# Substitutions in a minibinder against the ppzA carrier domain

The target is the carrier domain of peramine synthetase ppzA from *Metarhizium majus*.

Target sequence: SPTTDMEKELQRIWSHVLNISPDSIGLDDGFVHLGGNSLNAMKIVHMARQAGIDLTVADMFRYSETTIERLLLDCCCDD

Starting binder: NNNEEFFAAFEASVGNPEEIKELLAELKEELGDDLKEFIDEQLEEMEKERPKLSDEERKFNDKAYKQIKVIKKLLN

Backbone model:
């Protein structure tokens, strides 16, 4: 499904940028808890755009614990 | 030396300076001359979104915004 493909793509991107196994990235794991910061958030946003995912650094820091699950929900909600 | 102070603050929160330098080098290699414009776009987006954020969201947004401005200064 499109949601499953986006989920896998975000896991791949986070894995690459944060240098951790994709199997270690749960949908409910917090970006900052996994080692996220403003610098690697910029890298994630860049790679997401190359994959067709409309993401910004603002999105990455919207919550105290930003997770792939929350990003998927935000992308599926039209505003 | 302001660069050393800023990298030390990043090291305390994100890792050692060599890892930070490597990630910046990757961004420069991928974006080239577009890197500064990419950074400006993110800063503008964060400014546009800031009034819409809750108090808690603003804390995280403001911390990241400040760090990105420091990174931009280091690239000049």
């Amino acid at each position: 499904s499109p949601t499953t493909d986006m989920e896998k793509e975000l896991q791949r991107i986070w894995s690459h940028v944060l240098n951790i196994s994709p199997d270690s990235i749960g949908l409910d794991d917090g970006f900052v808890h996994l080692g996220g910061n403003s610098l690697n958030a910029m890298k994630i946003v860049h790679m997401a755009r190359q994959a067709g995912i409309d993401l910004t650094v603002a999105d990455m820091f919207r919550y105290s614990e930003t997770t792939i699950e929350r990003l998927l929900l935000d992308c599926c909600c039209d505003d | 030396n302001n660069n050393e102070e800023f990298f030390a603050a990043f090291e305390a929160s994100v890792g050692n300076p060599e890892e930070i330098k490597e990630l910046l080098a990757e961004l420069k290699e991928e974006l080239g001359d577009d890197l500064k414009e990419f950074i400006d776009e993110q800063l503008e987006e964060m400014e546009k979104e800031r009034p819409k954020l809750s108090d808690e969201e603003r804390k995280f947004n403001d911390k990241a915004y400040k760090q990105i401005k420091v990174i931009k200064k280091l690239l000049n």

All structures and effects on binding described here are computed predictions, not measurements.

## E to M at position 30, I to L at 39, E to S at 41, N to K at 61

The binder bearing these substitutions is predicted to fall far short of the starting design, which remains the incumbent. Binder E30 and E41 originally form salt bridges with target K43 and R49. The candidate cannot be placed reliably on the target, so its contacts offer no explanation.

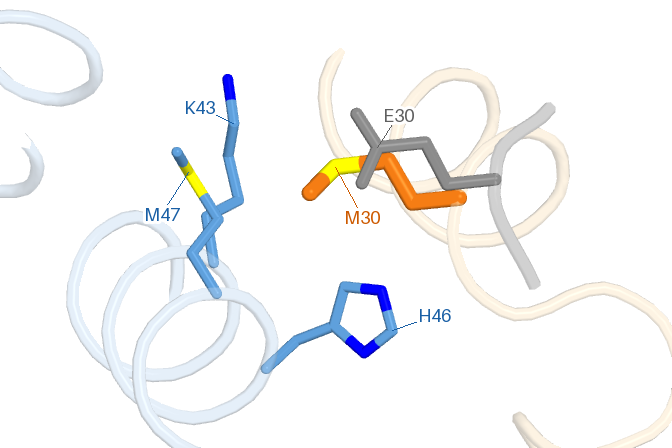
E to M at position 30, with the old side chain gray, the new one orange, and target K43, H46 and M47 blue. Only one of the repeated predictions is pictured each time, with dashes for its possible hydrogen bonds; some don't hold up in repeat predictions, and the text doesn't count them.

## F to M at position 60, N to Y at 61

Here the pair raises predicted binding, and the candidate becomes the incumbent. Binder position 60 trades target S64 for V32. Binder N61 only grazes target F61, whereas Y61 lies against target A58, F61 and R62. The larger ring plausibly buries more surface, though neither substitution is tested alone.

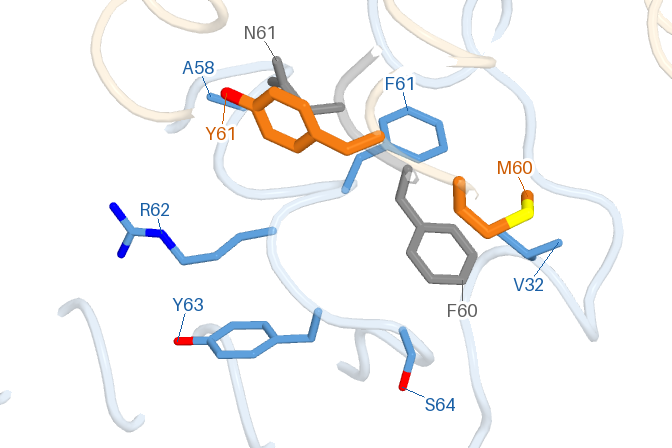
F to M at position 60 and N to Y at 61, with target V32, A58, F61 and R62.

## L to R at position 23, F to D at 38, E to A at 49, A to V at 64

With these substitutions, modelled binding weakens. Binder F38 covers target M42, V45 and H46, but the small, charged D38 merely brushes target R49. Binder position 49 also loses its salt bridge to target R62. Either loss could contribute.

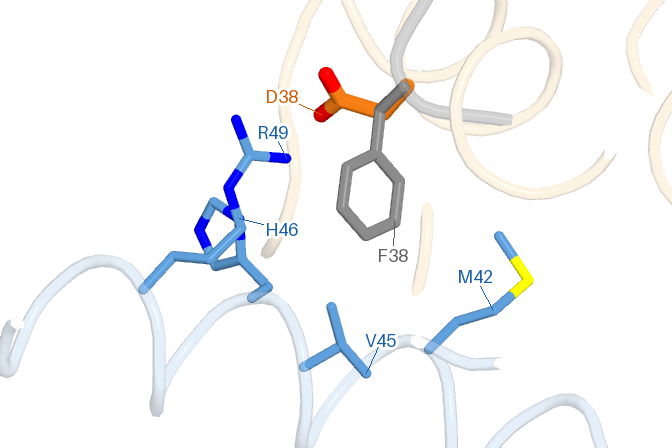
F to D at position 38, with target M42, V45, H46 and R49.

## L to I at position 23, E to K at 45

If the binder acquires this pair, the complex is expected to be about as stable as before. Binder I23 keeps target L39 and adds N40. Binder K45 still meets target T56 but brings positive charge near target R49. These effects may be small or may cancel, and the incumbent stays.

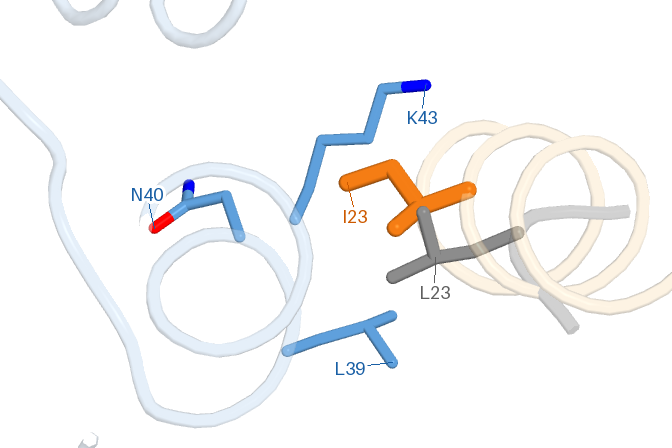
L to I at position 23, with target L39, N40 and K43.

## L to V at position 53, I to V at 71

Computationally, this candidate binds comparably to the incumbent and is not kept. Both side chains shorten: binder V53 nearly loses target R62, and V71 leaves target L39 while holding M42. Binder K52 now reaches target R62, perhaps compensating.

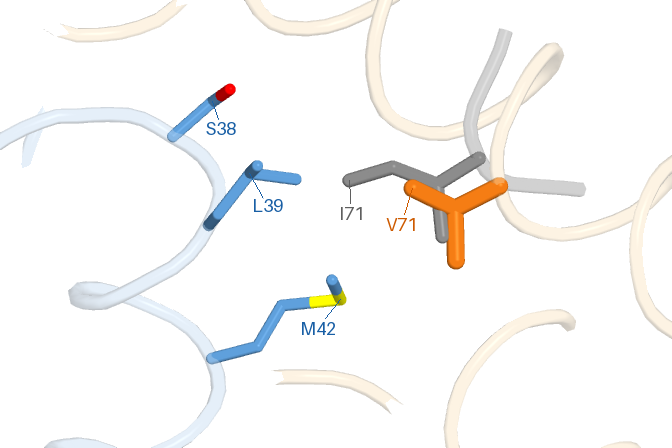
I to V at position 71, with target S38, L39 and M42.

## L to H at position 31, A to M at 64

The binder bearing this pair is predicted to underperform the incumbent by a wide margin. Binder H31 gains a hydrogen bond to target H46, and M64 extends beyond target F61 to N37 and S38. However, binder E30, F38 and M46 lose interactions with target K43, M42 and V57, respectively. Added bulk may push the surfaces out of register.

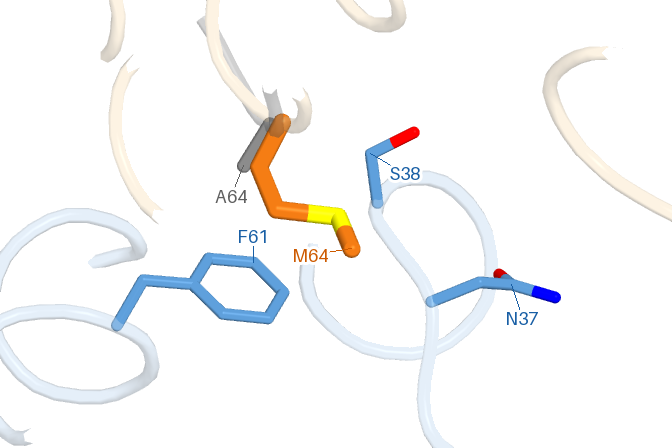
A to M at position 64, with target N37, S38 and F61.

## E to R at position 41, E to H at 57

Here the substitutions keep predicted binding steady, leaving the incumbent in place. Binder R41 replaces a salt bridge to target R49 with neighbouring like charges. Binder H57, unlike the loosely engaged E57, hydrogen-bonds to the backbone of target R62 and rests against Y63 and S64. One change may offset the other.

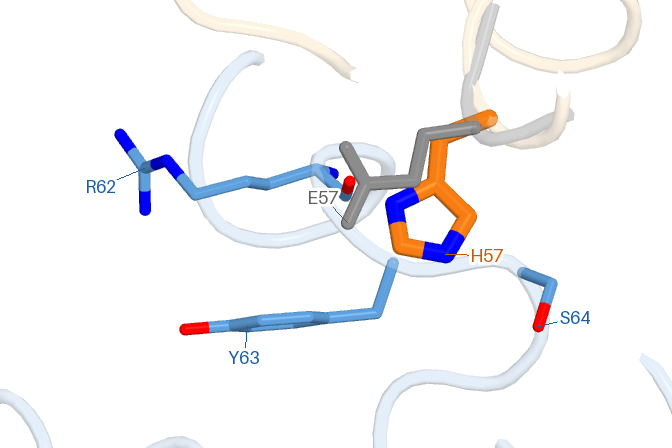
E to H at position 57, with target R62, Y63 and S64.

## E to S at position 30, E to R at 45

With this pair, computed binding holds steady, and neither substitution is kept. Binder S30 still touches target H46 but gives up the salt bridge to K43, while binder R45 retains target T56. That bridge therefore seems dispensable.

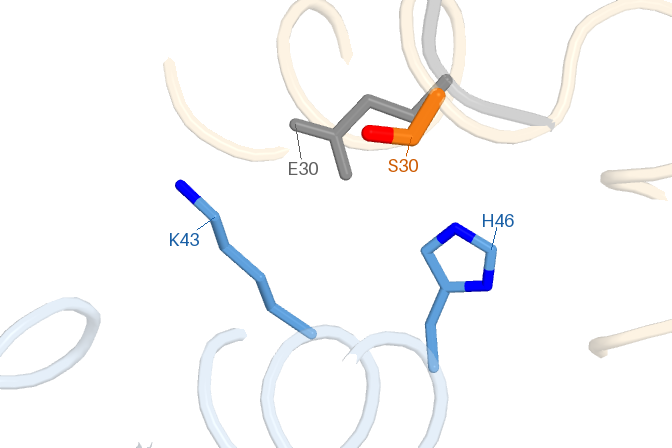
E to S at position 30, with target K43 and H46.

## L to S at position 31, Q to L at 42

Assuming the binder acquires these substitutions, the complex is predicted to be less stable. Binder S31 hydrogen-bonds to target H46 where leucine provides packing. Binder L42 touches target M42 and V57, but its nonpolar side chain cannot reproduce glutamine's hydrogen bond to the V57 backbone. Either exchange could be costly.

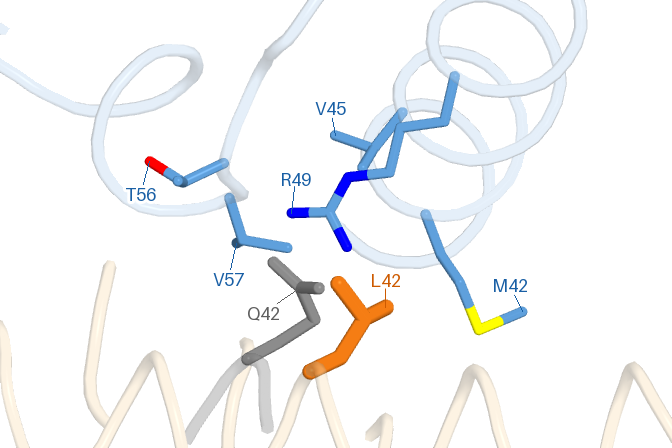
Q to L at position 42, with target M42, T56 and V57.

## A to K at position 12, E to D at 30, Q to L at 42, Q to N at 67

Computationally, this candidate binds less favorably than the incumbent. Binder D30 and N67 preserve the polar links to target K43 and S38, and position 12 stays without a lasting contact. Binder L42 again forfeits the bond to target V57, and binder F38 again leaves target M42. The repetition implicates L42 without isolating it.

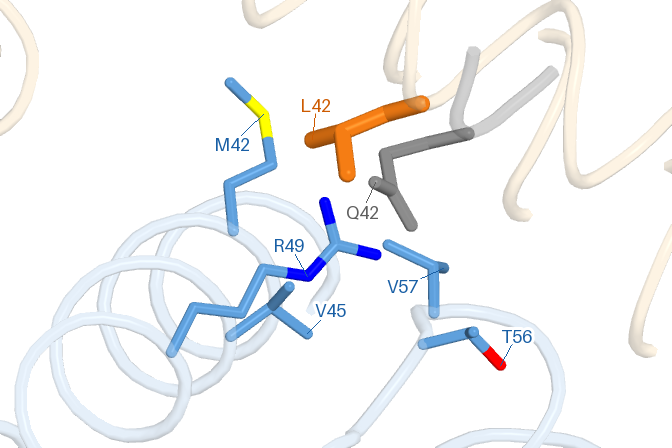
Q to L at position 42, with target M42, V45 and V57.

## L to Q at position 31, F to I at 38

The binder bearing this pair underperforms the incumbent in the prediction. Binder Q31 stays against target H46, but I38 keeps none of phenylalanine's contacts with target M42, V45 and H46. Being hydrophobic may not suffice without the reach of a ring.

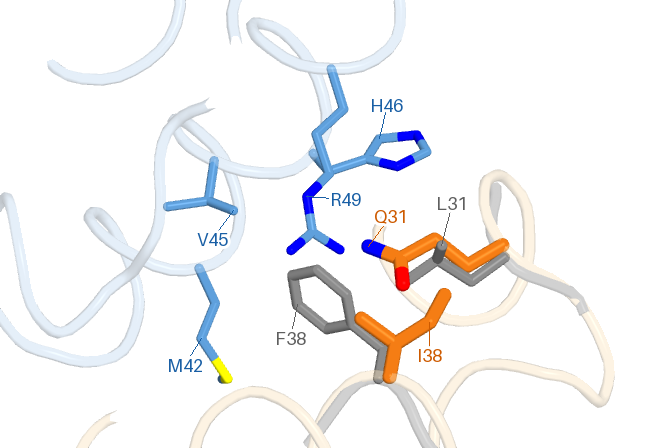
F to I at position 38 and L to Q at 31, with target M42, V45 and H46.

## E to P at position 30, Q to S at 42, M to S at 46, E to Q at 57

Here the substitutions lower predicted binding sharply, and no dependable arrangement of the complex emerges. Any explanation is speculative: proline may distort the binder's second helix, and serines may be too short to replace binder Q42 and M46 against target V57 and A58.

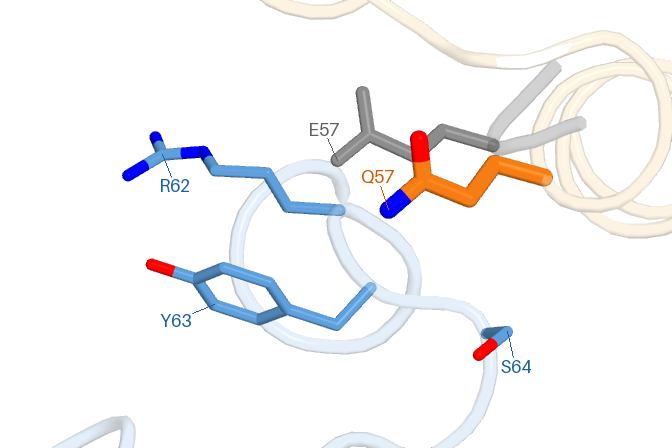
E to Q at position 57, with target R62, Y63 and S64.

## L to E at position 31, E to H at 41, E to K at 49, Q to R at 67

With these changes, predicted binding weakens. Binder E31 gains a hydrogen bond to target H46 and a salt bridge to target R49. Meanwhile, binder positions 41 and 49 lose their bridges to target R49 and R62, and position 67 loses its hydrogen bond to target S38. The losses apparently outweigh the gains.

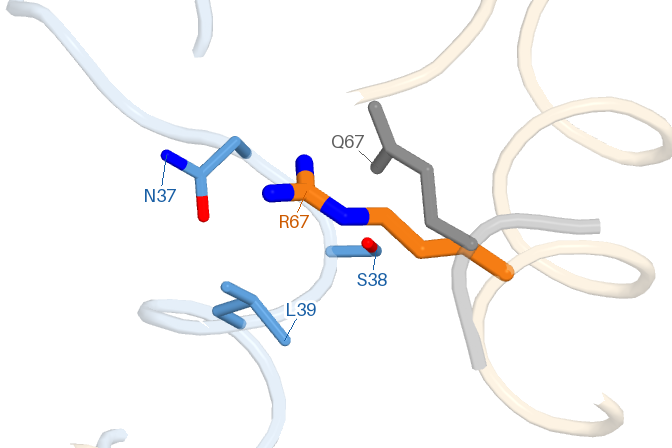
Q to R at position 67, with target N37, S38 and L39.

## E to F at position 30, E to N at 49, M to Q at 60, I to F at 68

Should the binder acquire this set, the complex is expected to be far less stable. Salt bridges to target K43 and R62 disappear, and binder Q60 loses target V32. Binder F68 meets the same target residues as isoleucine, S38, M42 and V57, so its bulk wins no new partner. No single cause can be separated out.

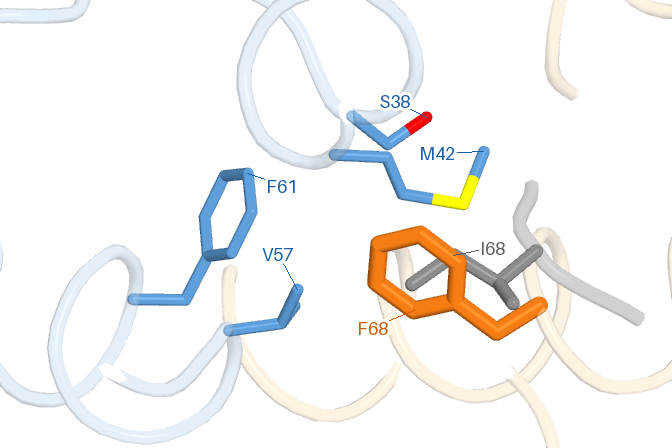
I to F at position 68, with target S38, M42, V57 and F61.

## I to V at position 20, L to R at 31, F to V at 38, Q to H at 67

Computationally, this candidate binds far less favorably than the incumbent. Binder V20 and R31 contact target L39 and H46, respectively, but H67 lacks the hydrogen bond to target S38. Binder V38 loses target M42, V45 and H46, again suggesting that a short branched side chain cannot cover this patch.

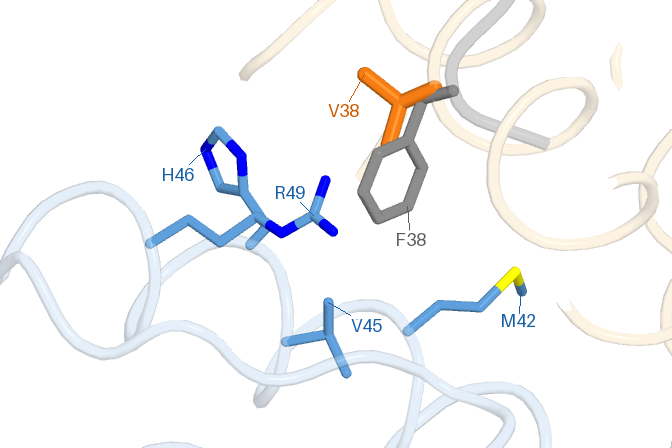
F to V at position 38, with target M42, V45, H46 and R49.

## L to E at position 27, F to Y at 38, E to N at 57, I to F at 71

The binder bearing these substitutions is predicted to perform like the incumbent, which stays. Binder Y38 keeps target M42 and V45 and adds backbone hydrogen bonding, consistent with a ring suiting this site. Binder E27 takes over from E30 in bridging to target K43. Binder N57 bonds to the backbone of target S64, and F71 adds target S38, but packing is lost elsewhere.

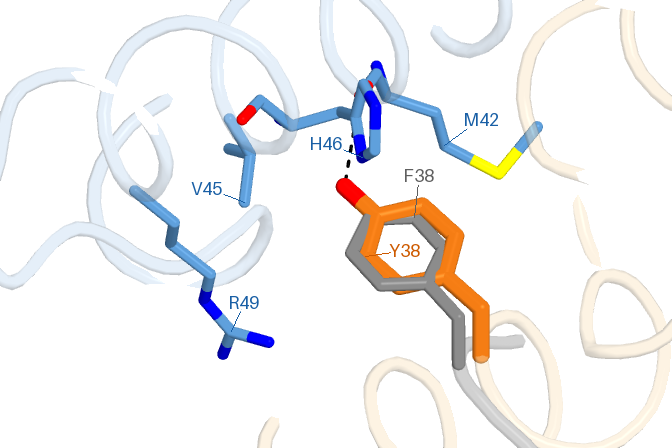
F to Y at position 38, with target M42, V45, H46 and R49.

## L to Q at position 23, E to D at 30, E to N at 57, Q to N at 67

Here the set raises predicted binding, and all four substitutions enter the incumbent. Where binder E57 only skims the target, N57 hydrogen-bonds to the backbone of target R62 and rests on Y63. A neutral amide may suit this loop, since it can both donate and accept hydrogen bonds. Binder Q23 keeps target L39, while D30 and N67 lose their polar links to target K43 and S38. N57 is thus a plausible contributor, though never tested alone.

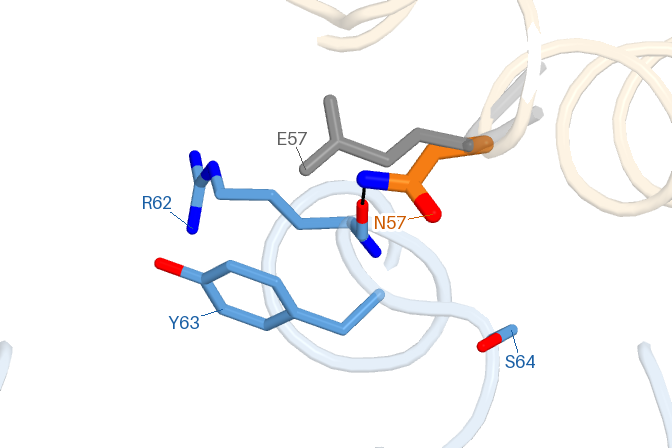
E to N at position 57, with target R62, Y63 and S64.

## F to I at position 10, I to L at 20, L to F at 27, D to E at 30

With these substitutions, modelled binding holds steady, and the incumbent is retained. Binder F27 adds packing against target H46, and E30 hydrogen-bonds to it. Binder L20 keeps target L39, but I10 loses target G35, possibly offsetting those gains.

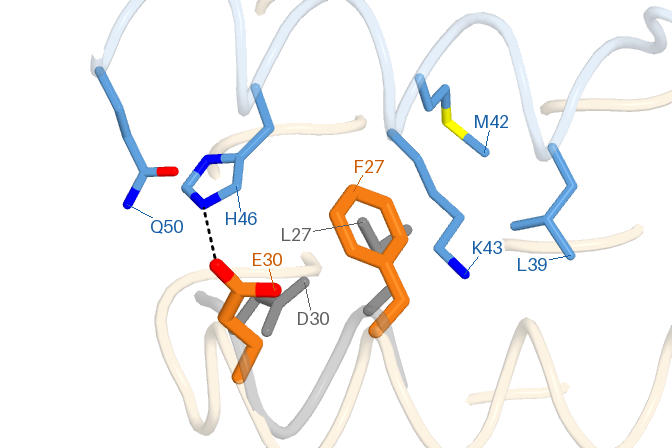
L to F at position 27 and D to E at 30, with target M42, K43 and H46.

## The resulting design and what the target favors

The best design overall, predicted to bind far better than the start, carries L to Q at position 23, E to D at 30, E to N at 57, F to M at 60, N to Y at 61 and Q to N at 67.

Final binder: NNNEEFFAAFEASVGNPEEIKEQLAELKEDLGDDLKEFIDEQLEEMEKERPKLSDENRKMYDKAYKNIKVIKKLLN

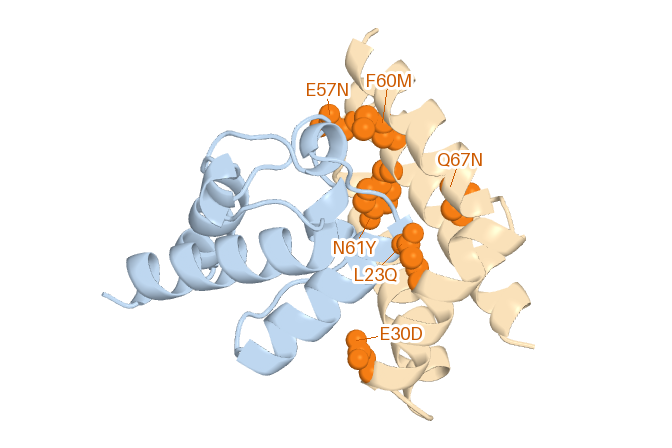
The whole final complex, with the target pale blue, the binder pale orange and side chains that differ from the start as orange spheres.

Because every candidate combines substitutions, preferences at single positions are inferences. The predictions favor an aromatic ring at binder position 38 over target M42, V45 and H46, alongside nonpolar cover of target L39 and M42 by binder I20, L27, I68 and I71. They also favor binder M60 and Y61 together, against target V32, A58 and F61.

The favored polar contacts are binder Q42 and N57 bonding to the backbone of target V57 and R62, and binder E49 pairing with the side chain of target R62. Salt bridges from binder positions 30 and 41 appear less important, as does the hydrogen bond from 67.

The binder changes to avoid are those seen only in candidates with weaker predicted binding, chiefly a smaller, nonaromatic residue at 38, a polar replacement for L31, loss of Q42 or E49, and extra bulk at 64 or 68.